# A nanobody against a Gemmataceae copper-binding protein

The starting design was a nanobody that lay along an exposed strand of a copper-binding protein from Gemmataceae, gripping it with CDR2 while CDR3 covered the neighbouring loops. All structures and effects on binding described here were computational predictions, not experimental measurements.

Target: MPKWIRWNQQAQWPGTLALILLLTAGNGCSPSSAPTSAAKLYEFRGKVLDVSIEKRTATIQHEDIPGLMPAMTMTFQAGEAVDLEGFQVGDVVHGQLAVRGRDYVIVHLQRLDGDTRKP

Starting nanobody: QVQLVESGGGLVQAGGSLRLSCAASGRTTDDMDIGWFRQAPGKEREIVGAIFAPAGGIYYADSVRGRVTISRDYAQNTVYLQMNSLKPEDTAVYYCAAGEDIDPLRLRASDKYAYWGQGTQVTVSS

A model of the two together, with the target as the first chain:
Amino acid sequence: MPKWIRWNQQAQWPGTLALILLLTAGNGCSPSSAPTSAAKLYEFRGKVLDVSIEKRTATIQHEDIPGLMPAMTMTFQAGEAVDLEGFQVGDVVHGQLAVRGRDYVIVHLQRLDGDTRKP
Amino acid sequence: QVQLVESGGGLVQAGGSLRLSCAASGRTTDDMDIGWFRQAPGKEREIVGAIFAPAGGIYYADSVRGRVTISRDYAQNTVYLQMNSLKPEDTAVYYCAAGEDIDPLRLRASDKYAYWGQGTQVTVSS
């Protein structure tokens, strides 16, 4: 049975009335009124122009990403699964962006001129 | 209200360089997307490039790619267009424009930019 952490569930209008609600883990899986807000995935190819380990960002000069944006240079946040330390300026890469609204996150990044075999 | 003023235009020989400035006043444009457009006589206004906030995305049109650089000075509330290796076909009035939350798929559409400067003339002689 999955358990959900509901840290921020409060009354519908927190600025008008402050209600203290007892957080309960329901056995059901019906989050109330939650939209389908899953991020949409886009594949991209490009060249790394900058990597910031401190900010967890990569600046990518990418090719056209159909349905999202034309070829341009953009700085993306990297998800936790991306090992930014494994990339450097000049690397030609293929990756995936998770896009929710105007929030762009690299969730997969792979060097194209690297060997993908695992020892 | 945002007011935009372009400067730095002029007459230059082919192969030369110019730096255009887009100075903003009224409020900061740190959270705005800034586009550079140009219009040659008898032609439609076209994008040259754009710089996006806050992610810092930068777009260049194919006709100028490799020859221009857009940068932003947040302290001066100014965006620059550095143009190198200028050609006679770069002759145009250059405009800066500002908008909020511009969809990257629509970055070329001039009607998505709410604020416009008056323009600065660039003339490239052969």
């Amino acid at each position: 049975m999955p358990k959900w952490i509901r840290w921020n569930q409060q009354a519908q209008w927190p600025g008008t009335l402050a209600l203290i609600l007892l957080l309960t883990a329901g056995n059901g899986c019906s989050p109330s009124s939650a939209p389908t807000s899953a991020a949409k995935l886009y594949e991209f190819r490009g060249k790394v122009l900058d990597v910031s380990i401190e900010k967890r960002t990569a600046t990518i000069q990418h090719e056209d990403i159909p349905g999202l944006m034309p070829a341009m240079t953009m700085t993306f946040q990297a998800g936790e699964a991306v090992d930014l330390e494994g990339f450097q300026v000049g690397d030609v890469v293929h990756g995936q962006l998770a896009v929710r609204g105007r929030d762009y996150v690299i969730v997969h990044l792979q060097r194209l001129d690297g060997d993908t075999r695992k020892p | 209200q945002v007011q935009l003023v372009e400067s730095g235009g002029g007459l230059v020989q082919a192969g030369g360089s110019l730096r255009l400035s887009c100075a903003a006043s009224g409020r900061t444009t740190d959270d705005m997307d800034i586009g550079w457009f140009r219009q040659a006589p008898g032609k439609e206004r076209e994008i040259v490039g754009a710089i996006f906030a806050p992610a810092g995305g930068i777009y260049y049109a194919d006709s100028v790619r490799g020859r221009v650089t857009i940068s932003r000075d947040y302290a001066q509330n100014t965006v620059y267009l550095q143009m190198n290796s200028l050609k006679p076909e770069d002759t145009a009035v250059y405009y800066c424009a500002a908008g909020e939350d511009i969809d990257p798929l629509r970055l070329r559409a001039s009607d998505k930019y709410a604020y416009w400067g008056q323009g600065t003339q660039v003339t490239v002689s052969s």

Residues are numbered sequentially along each chain, not by an antibody scheme. In CDR2, Ile58 made a backbone hydrogen bond with the target's Thr73, while Phe52 and Tyr59 rested on its Met72 and Pro70, respectively. In CDR3, Pro104, Leu105 and Leu107 covered the target's loop from Gly67 to Pro70. The target's Arg102 formed a salt bridge with the binder's Asp101 and a hydrogen bond with the backbone of its Ile102. Every edit below was to the binder.

## The strand edge and the adjoining loops

Round 1 put serine in place of Gly57, arginine in place of Asp103 and asparagine in place of Leu105. Gly57 had grazed the target's Met72 to Met74, Asp103 had brushed its Leu68, and Leu105 had covered its Gly67 to Met69. The set was expected to hurt binding badly, and no reliable pose emerged. Crowding at the strand or loss of nonpolar cover could have been responsible.

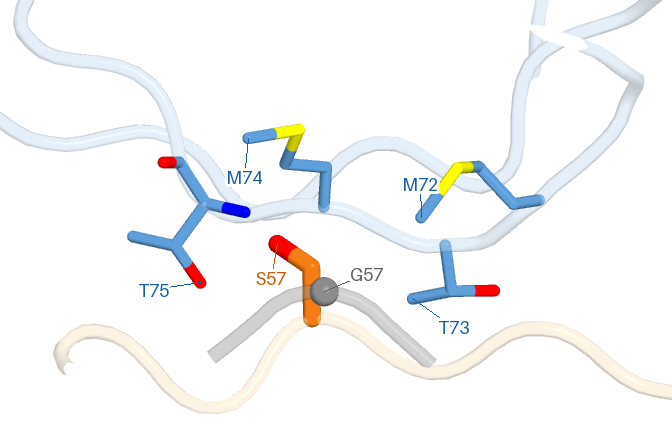
Serine in place of Gly57, laid onto the earlier pose by the target's Met72 to Thr75, with the old residue gray, the new one orange and the target blue. In every panel, a dashed line is a polar contact in that particular model; the text goes by what most predictions agree on, which may be fewer bonds.

Round 2 tried isoleucine in place of Pro54, leucine in place of Ile58 and glycine in place of Asp101. Pro54 had no steady contact, Ile58 paired with the target's Thr73, and Asp101 held the salt bridge. These edits were expected to help greatly and became the running best. Ile54 settled against the target's Arg102 and Tyr104, Leu58 kept the pairing, and the binder's Ala55 gained a backbone hydrogen bond to the target's Thr75. Better packing and longer strand pairing probably outweighed the lost salt bridge.

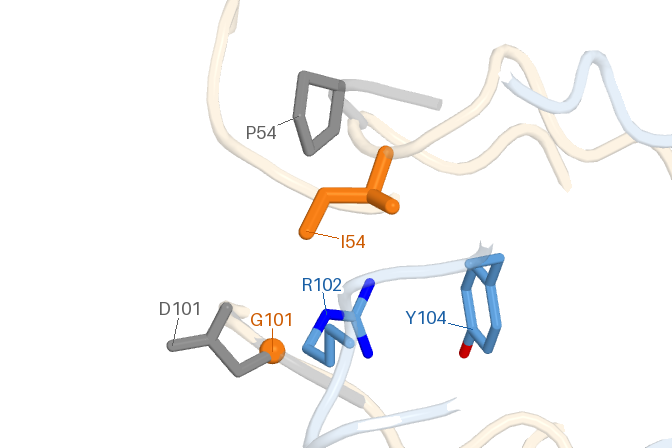
Isoleucine in place of Pro54 and glycine in place of Asp101 by the target's Arg102 and Tyr104, with the old binder laid onto the new pose.

Round 3 brought glutamate in place of Gly56, alanine in place of Gly57 and tyrosine in place of Asp103. The glycines had skimmed the target's strand around Thr73, and Asp103 its Leu68 and Arg102. Together the edits were expected to hurt severely. With no dependable pose the cause stayed open, though positions 57 and 103 had both changed in round 1 too.

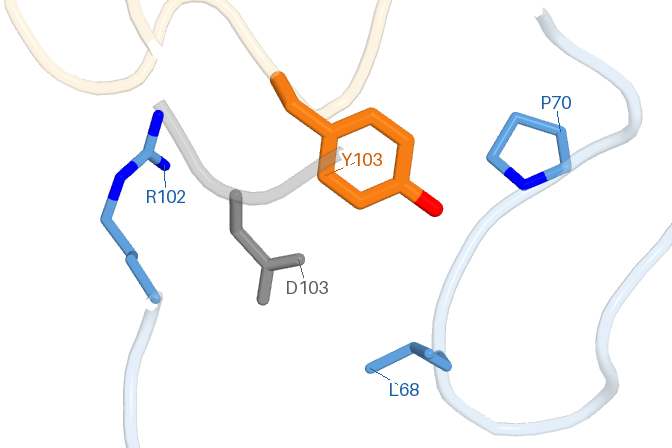
Tyrosine in place of Asp103, laid onto the earlier pose near the target's Leu68, Pro70 and Arg102.

Round 4 used valine in place of Leu58, asparagine in place of Asp111 and arginine in place of Tyr113. Only Leu58 had a steady contact, its backbone bond to the target's Thr73. The variant was expected to hurt a great deal and could not be placed with confidence. The contacts did not explain this; the two CDR3 edits may have disturbed that loop's shape.

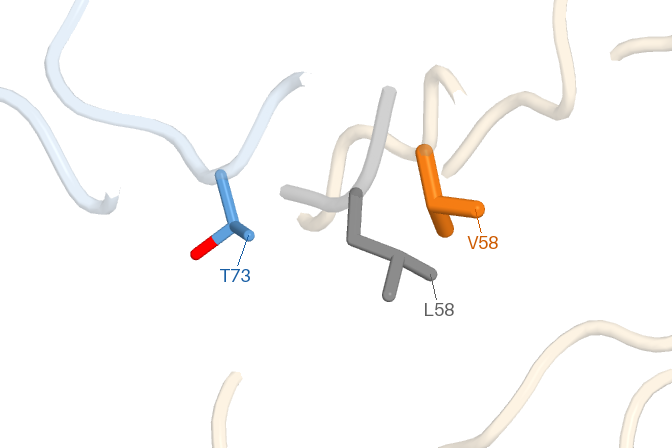
Valine in place of Leu58 beside the target's Thr73.

Round 5 placed glutamate in place of Phe52, which lay on the target's Met72, and glutamine in place of Leu105, which covered its Gly67 to Met69. This was expected to hurt heavily, and the pose was uncertain. Both edits brought polar groups to largely nonpolar surface, where shedding water would probably go unrewarded.

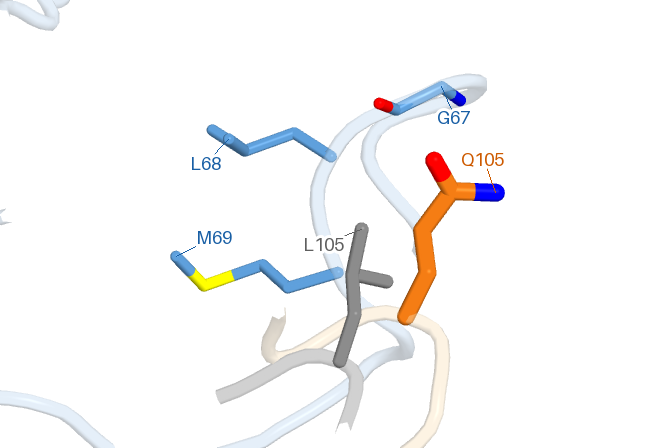
Glutamine in place of Leu105 by the target's Gly67, Leu68 and Met69.

## The CDR2 turn and the backbone pairing

Round 6 introduced valine in place of Ala53, which had no steady contact, and aspartate in place of Gly56, which just reached the target's Thr73. The pair was expected to help and was carried forward. Val53 still made no contact, and Asp56 lightly touched the target's Thr73 and Thr75. The target's Arg102 lost a salt bridge to the binder's Asp33 and its bond to the backbone of the binder's Ile102. Contacts did not account for the gain, which might have come from a steadier CDR2 turn.

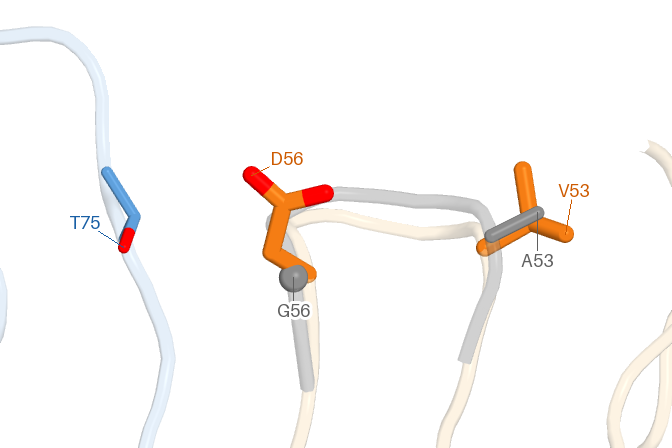
Aspartate in place of Gly56 and valine in place of Ala53, with the target's Thr75.

Round 7 combined isoleucine in place of Leu58, alanine in place of Leu105 and lysine in place of Arg108. The old residues had, respectively, paired with the target's Thr73, covered its Gly67 to Met69 and grazed its Pro70. Little change in binding was expected, so the running best stayed. Ile58 kept the pairing, Lys108 lost contact, and the binder's Pro104 shifted from the target's Met69 to its Met74. Ala105 made a backbone bond to the target's Leu68, perhaps offsetting the lost packing.

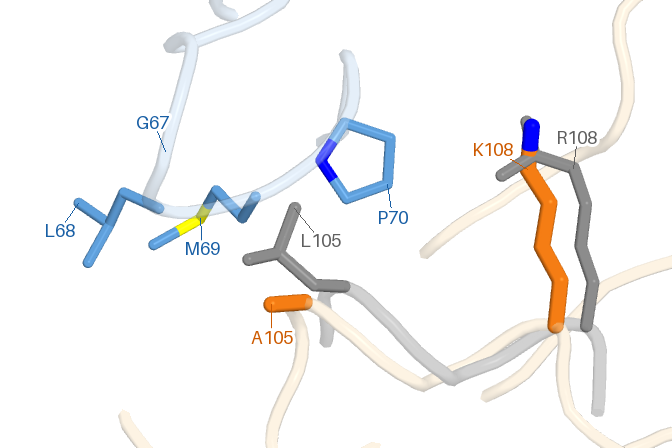
Alanine in place of Leu105 and lysine in place of Arg108 along the target's Gly67 to Pro70.

Round 8 set leucine in place of Met32, a CDR1 residue with no steady contact, and threonine in place of Leu58, the partner of the target's Thr73. The edits were expected neither to help nor to hurt, and were not kept. Leu32 made no contact and Thr58 preserved the bond, suggesting that position 58 worked mainly through its backbone.

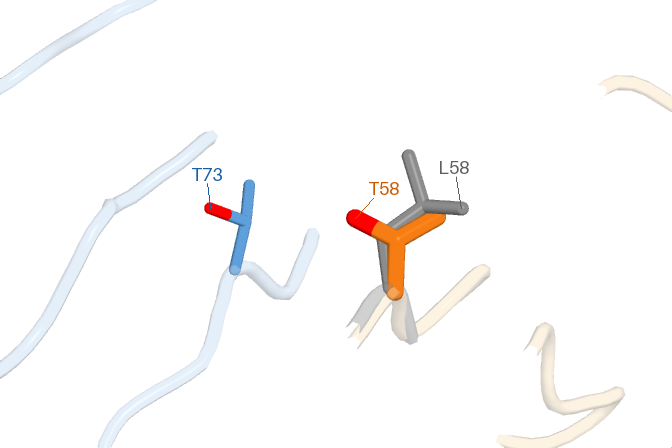
Threonine in place of Leu58 next to the target's Thr73.

Round 9 took methionine in place of Ile54, tyrosine in place of Asp56 and phenylalanine in place of Tyr59. Ile54 had leaned on the target's Arg102 and Tyr104, Asp56 had brushed its Thr73 and Thr75, and Tyr59 had covered its Pro70 and Met72. The combination was expected to hurt. Each new residue kept the same partners, so the contacts offered no explanation.

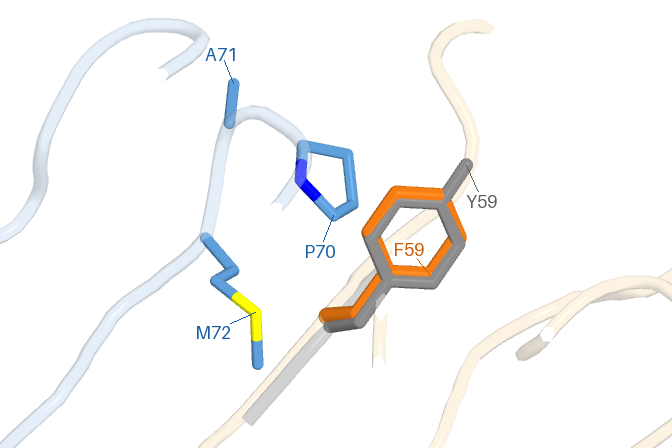
Phenylalanine in place of Tyr59 by the target's Pro70, Ala71 and Met72.

## The methionine surface and its rim

Round 10 put glutamine in place of Tyr59, methionine in place of Gly101 and alanine in place of Pro104. Tyr59 had rested on the target's Pro70 and Met72, Gly101 had skimmed its Arg102, and Pro104 had met its Met69. The edits were expected to hurt substantially. Met101 and Ala104 kept those contacts, and the binder's Phe52 and Ile54 reached the target's Met74. However, Gln59 made only glancing contact and the binder's Leu107 left the target's Pro70. Uncovering that proline was a plausible cost.

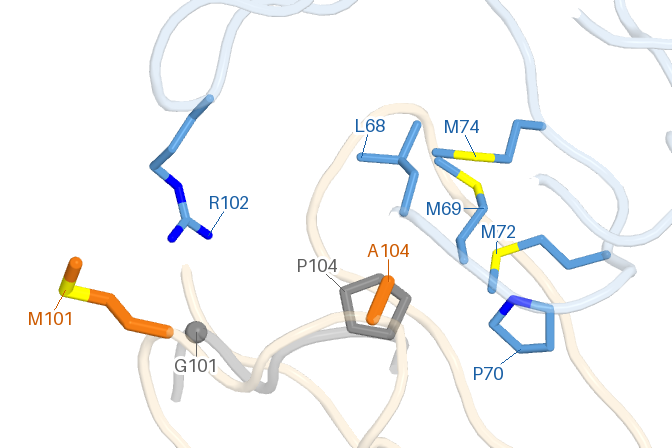
Alanine in place of Pro104 and methionine in place of Gly101, with the target's Met69, Met72, Met74 and Arg102.

Round 11 tried tyrosine in place of Phe52, which sat on the target's Met72, and methionine in place of Pro104, which sat on its Met69. The pair was expected to hurt. Tyr52 kept its partner, and Met104 spread across the target's Met69, Met72 and Met74. The wider contact may not have repaid a loss of proline's rigidity or the burial of a hydroxyl.

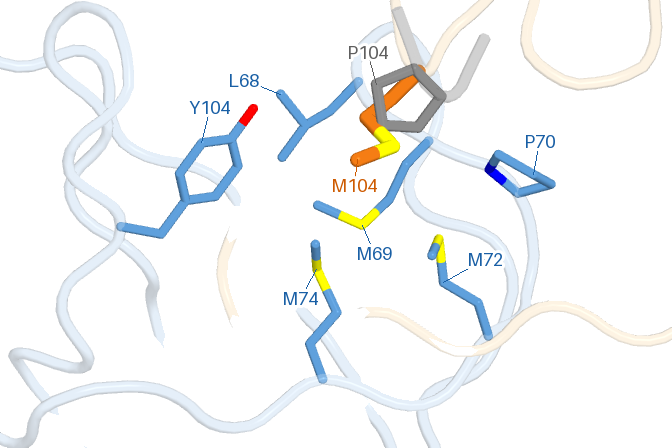
Methionine in place of Pro104 among the target's Met69, Met72, Met74 and Tyr104.

Round 12 used phenylalanine in place of both Tyr59 and Leu105, which had covered the target's Pro70 and Met72 and its Gly67 to Met69, respectively. Binding was expected to stay about level, and the running best was unchanged. Phe59 kept its contacts, suggesting that the hydroxyl was dispensable. Phe105 lay on the target's Gly67 and Leu68 and bonded to the latter's backbone, while the binder's Pro104 again moved from the target's Met69 to its Met74.

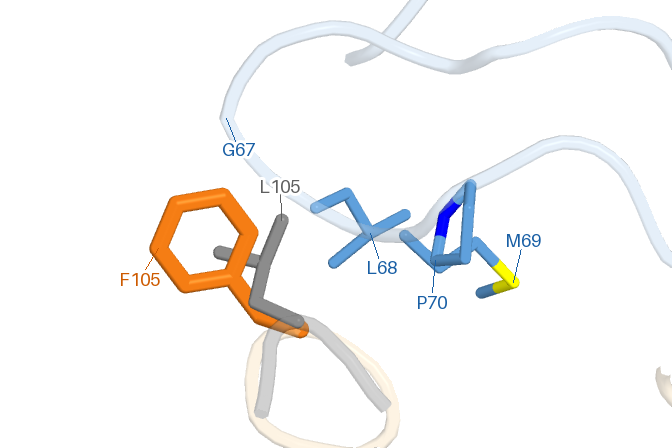
Phenylalanine in place of Leu105 at the target's Gly67 to Pro70.

Round 13 brought isoleucine in place of Gly57, which grazed the target's Met72 to Met74, and leucine in place of Pro104, which touched its Met69. The result was expected to hurt sharply, with no trustworthy pose. Serine, alanine and isoleucine at 57 had all accompanied this outcome, hinting at little room for a side chain, although none was tried alone.

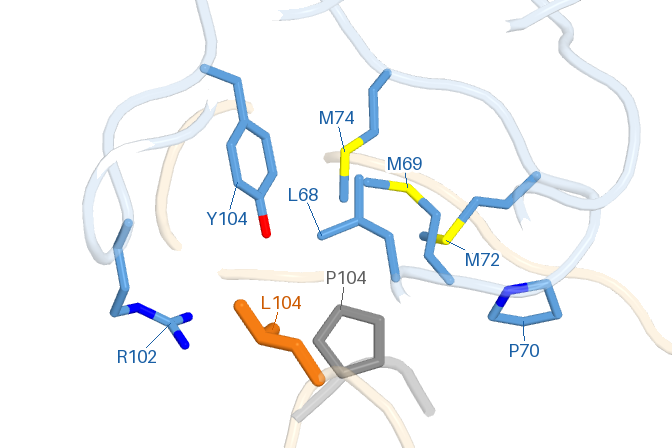
Leucine in place of Pro104, laid onto the earlier pose near the target's Met69, Met72, Met74 and Tyr104.

Round 14 introduced valine in place of both Ala55 and Ile102. Ala55 had nestled against the target's Met74 and bonded to its Thr75 backbone, while Ile102 had brushed its Arg102. These modest changes were expected to hurt greatly. Val55 kept both contacts and added the target's Tyr104, whereas Val102 lost touch. The contacts hardly explained so large a drop, though a branched side chain might have strained the turn.

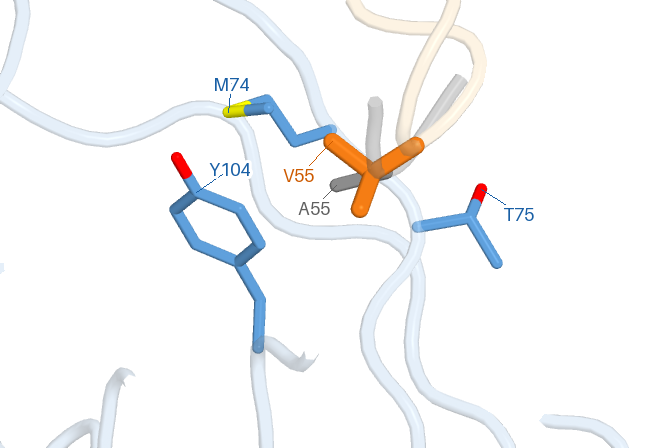
Valine in place of Ala55 by the target's Met74, Thr75 and Tyr104, with the old binder laid onto the new pose.

## Between the target's Met72 and Arg102

Round 15 combined leucine in place of Phe52, threonine in place of Leu58 and arginine in place of Gly101. These positions had, respectively, rested on the target's Met72, paired with its Thr73 and grazed its Arg102. The set was expected to help and became the running best. Leu52 only skimmed the target's Met72, Thr58 kept the pairing, and Arg101 lay against the target's Arg102 despite their like charges. In CDR3, Leu107 reached the target's Met72, Pro104 moved from its Met69 to its Met74, and Leu105 bonded to its Leu68 backbone. A smaller residue at 52 may have let CDR3 settle closer.

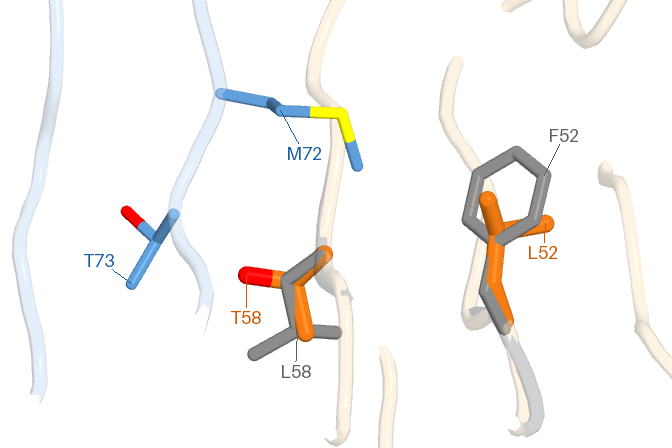
Threonine in place of Leu58 and leucine in place of Phe52, with the target's Met72 and Thr73.

Round 16 set tyrosine in place of Leu52, valine in place of Ile54 and serine in place of Asp56. Leu52 had skimmed the target's Met72, Ile54 had leaned on its Arg102 and Tyr104, and Asp56 had brushed its Thr73 and Thr75. The edits were expected to hurt. Val54 and Ser56 kept those partners, and Tyr52 contacted the target's Met72 and Met74 and hydrogen bonded to its Tyr104. But CDR3 slid back toward the target's Met69, losing Pro104's contact with Met74, Leu105's backbone bond and Leu107's hold on Pro70. The bulky ring may have displaced it.

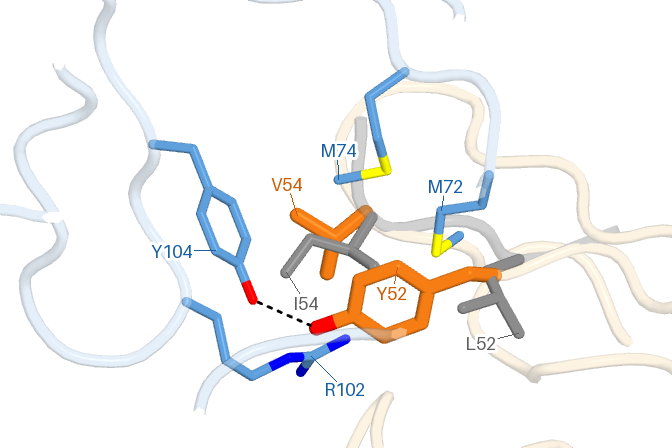
Valine in place of Ile54 and tyrosine in place of Leu52, by the target's Met72, Met74, Arg102 and Tyr104.

Round 17 tried valine in place of Leu52, glutamate in place of Ile102 and threonine in place of Pro104. The first two had lightly touched the target's Met72 and Arg102, respectively, and Pro104 had rested on its Met74. This variant was expected to hurt. Val52 made only light contact, Glu102 found no partner, and Thr104 met the target's Met69 and bonded to its Leu68 backbone. The binder's Ala55 reached the target's Phe76, while Ile54 traded the target's Arg102 for its Met74. A looser CDR3 without proline was one possible cause.

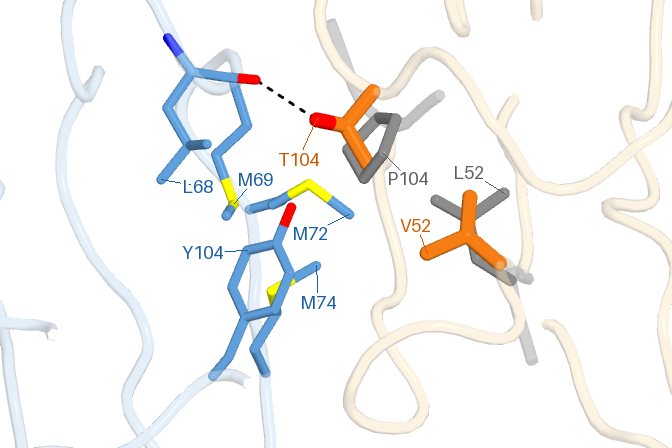
Threonine in place of Pro104 and valine in place of Leu52, near the target's Leu68, Met69, Met72 and Met74.

## What the target wants

The best design came from round 15 and carried Leu52, Val53, Ile54, Asp56, Thr58 and Arg101. Its modelled interface was confident, and it was expected to bind far better than the start.

Final nanobody: QVQLVESGGGLVQAGGSLRLSCAASGRTTDDMDIGWFRQAPGKEREIVGAILVIADGTYYADSVRGRVTISRDYAQNTVYLQMNSLKPEDTAVYYCAAGERIDPLRLRASDKYAYWGQGTQVTVSS

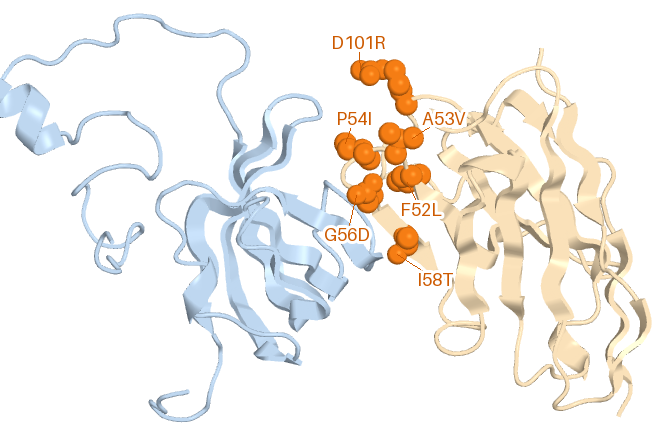
The final complex, with the target pale blue, the binder pale orange and side chains that differ from the start as orange spheres.

The predictions favored backbone pairing, from binder positions 55 and 58 to the target's Thr75 and Thr73 and from 105 to its Leu68, surrounded by nonpolar packing. They favored isoleucine at 54 against the target's Arg102 and Tyr104, an aromatic ring at 59 and leucine at 107 over its Pro70 and Met72, and proline at 104 on its Met74. Position 58 accepted isoleucine, leucine or threonine, and 105 accepted alanine, leucine or phenylalanine. Leucine suited 52, and 101 needed no salt bridge to the target's Arg102.

Because edits always came in groups, the cautions are inferences. The predictions favored keeping the binder's Ala55, Gly57, Asp103 and Pro104, and avoiding glutamate or tyrosine at 52, glutamine at 59 and amide side chains at 105. Larger side chains that merely added contacts were no guarantee of better predicted binding.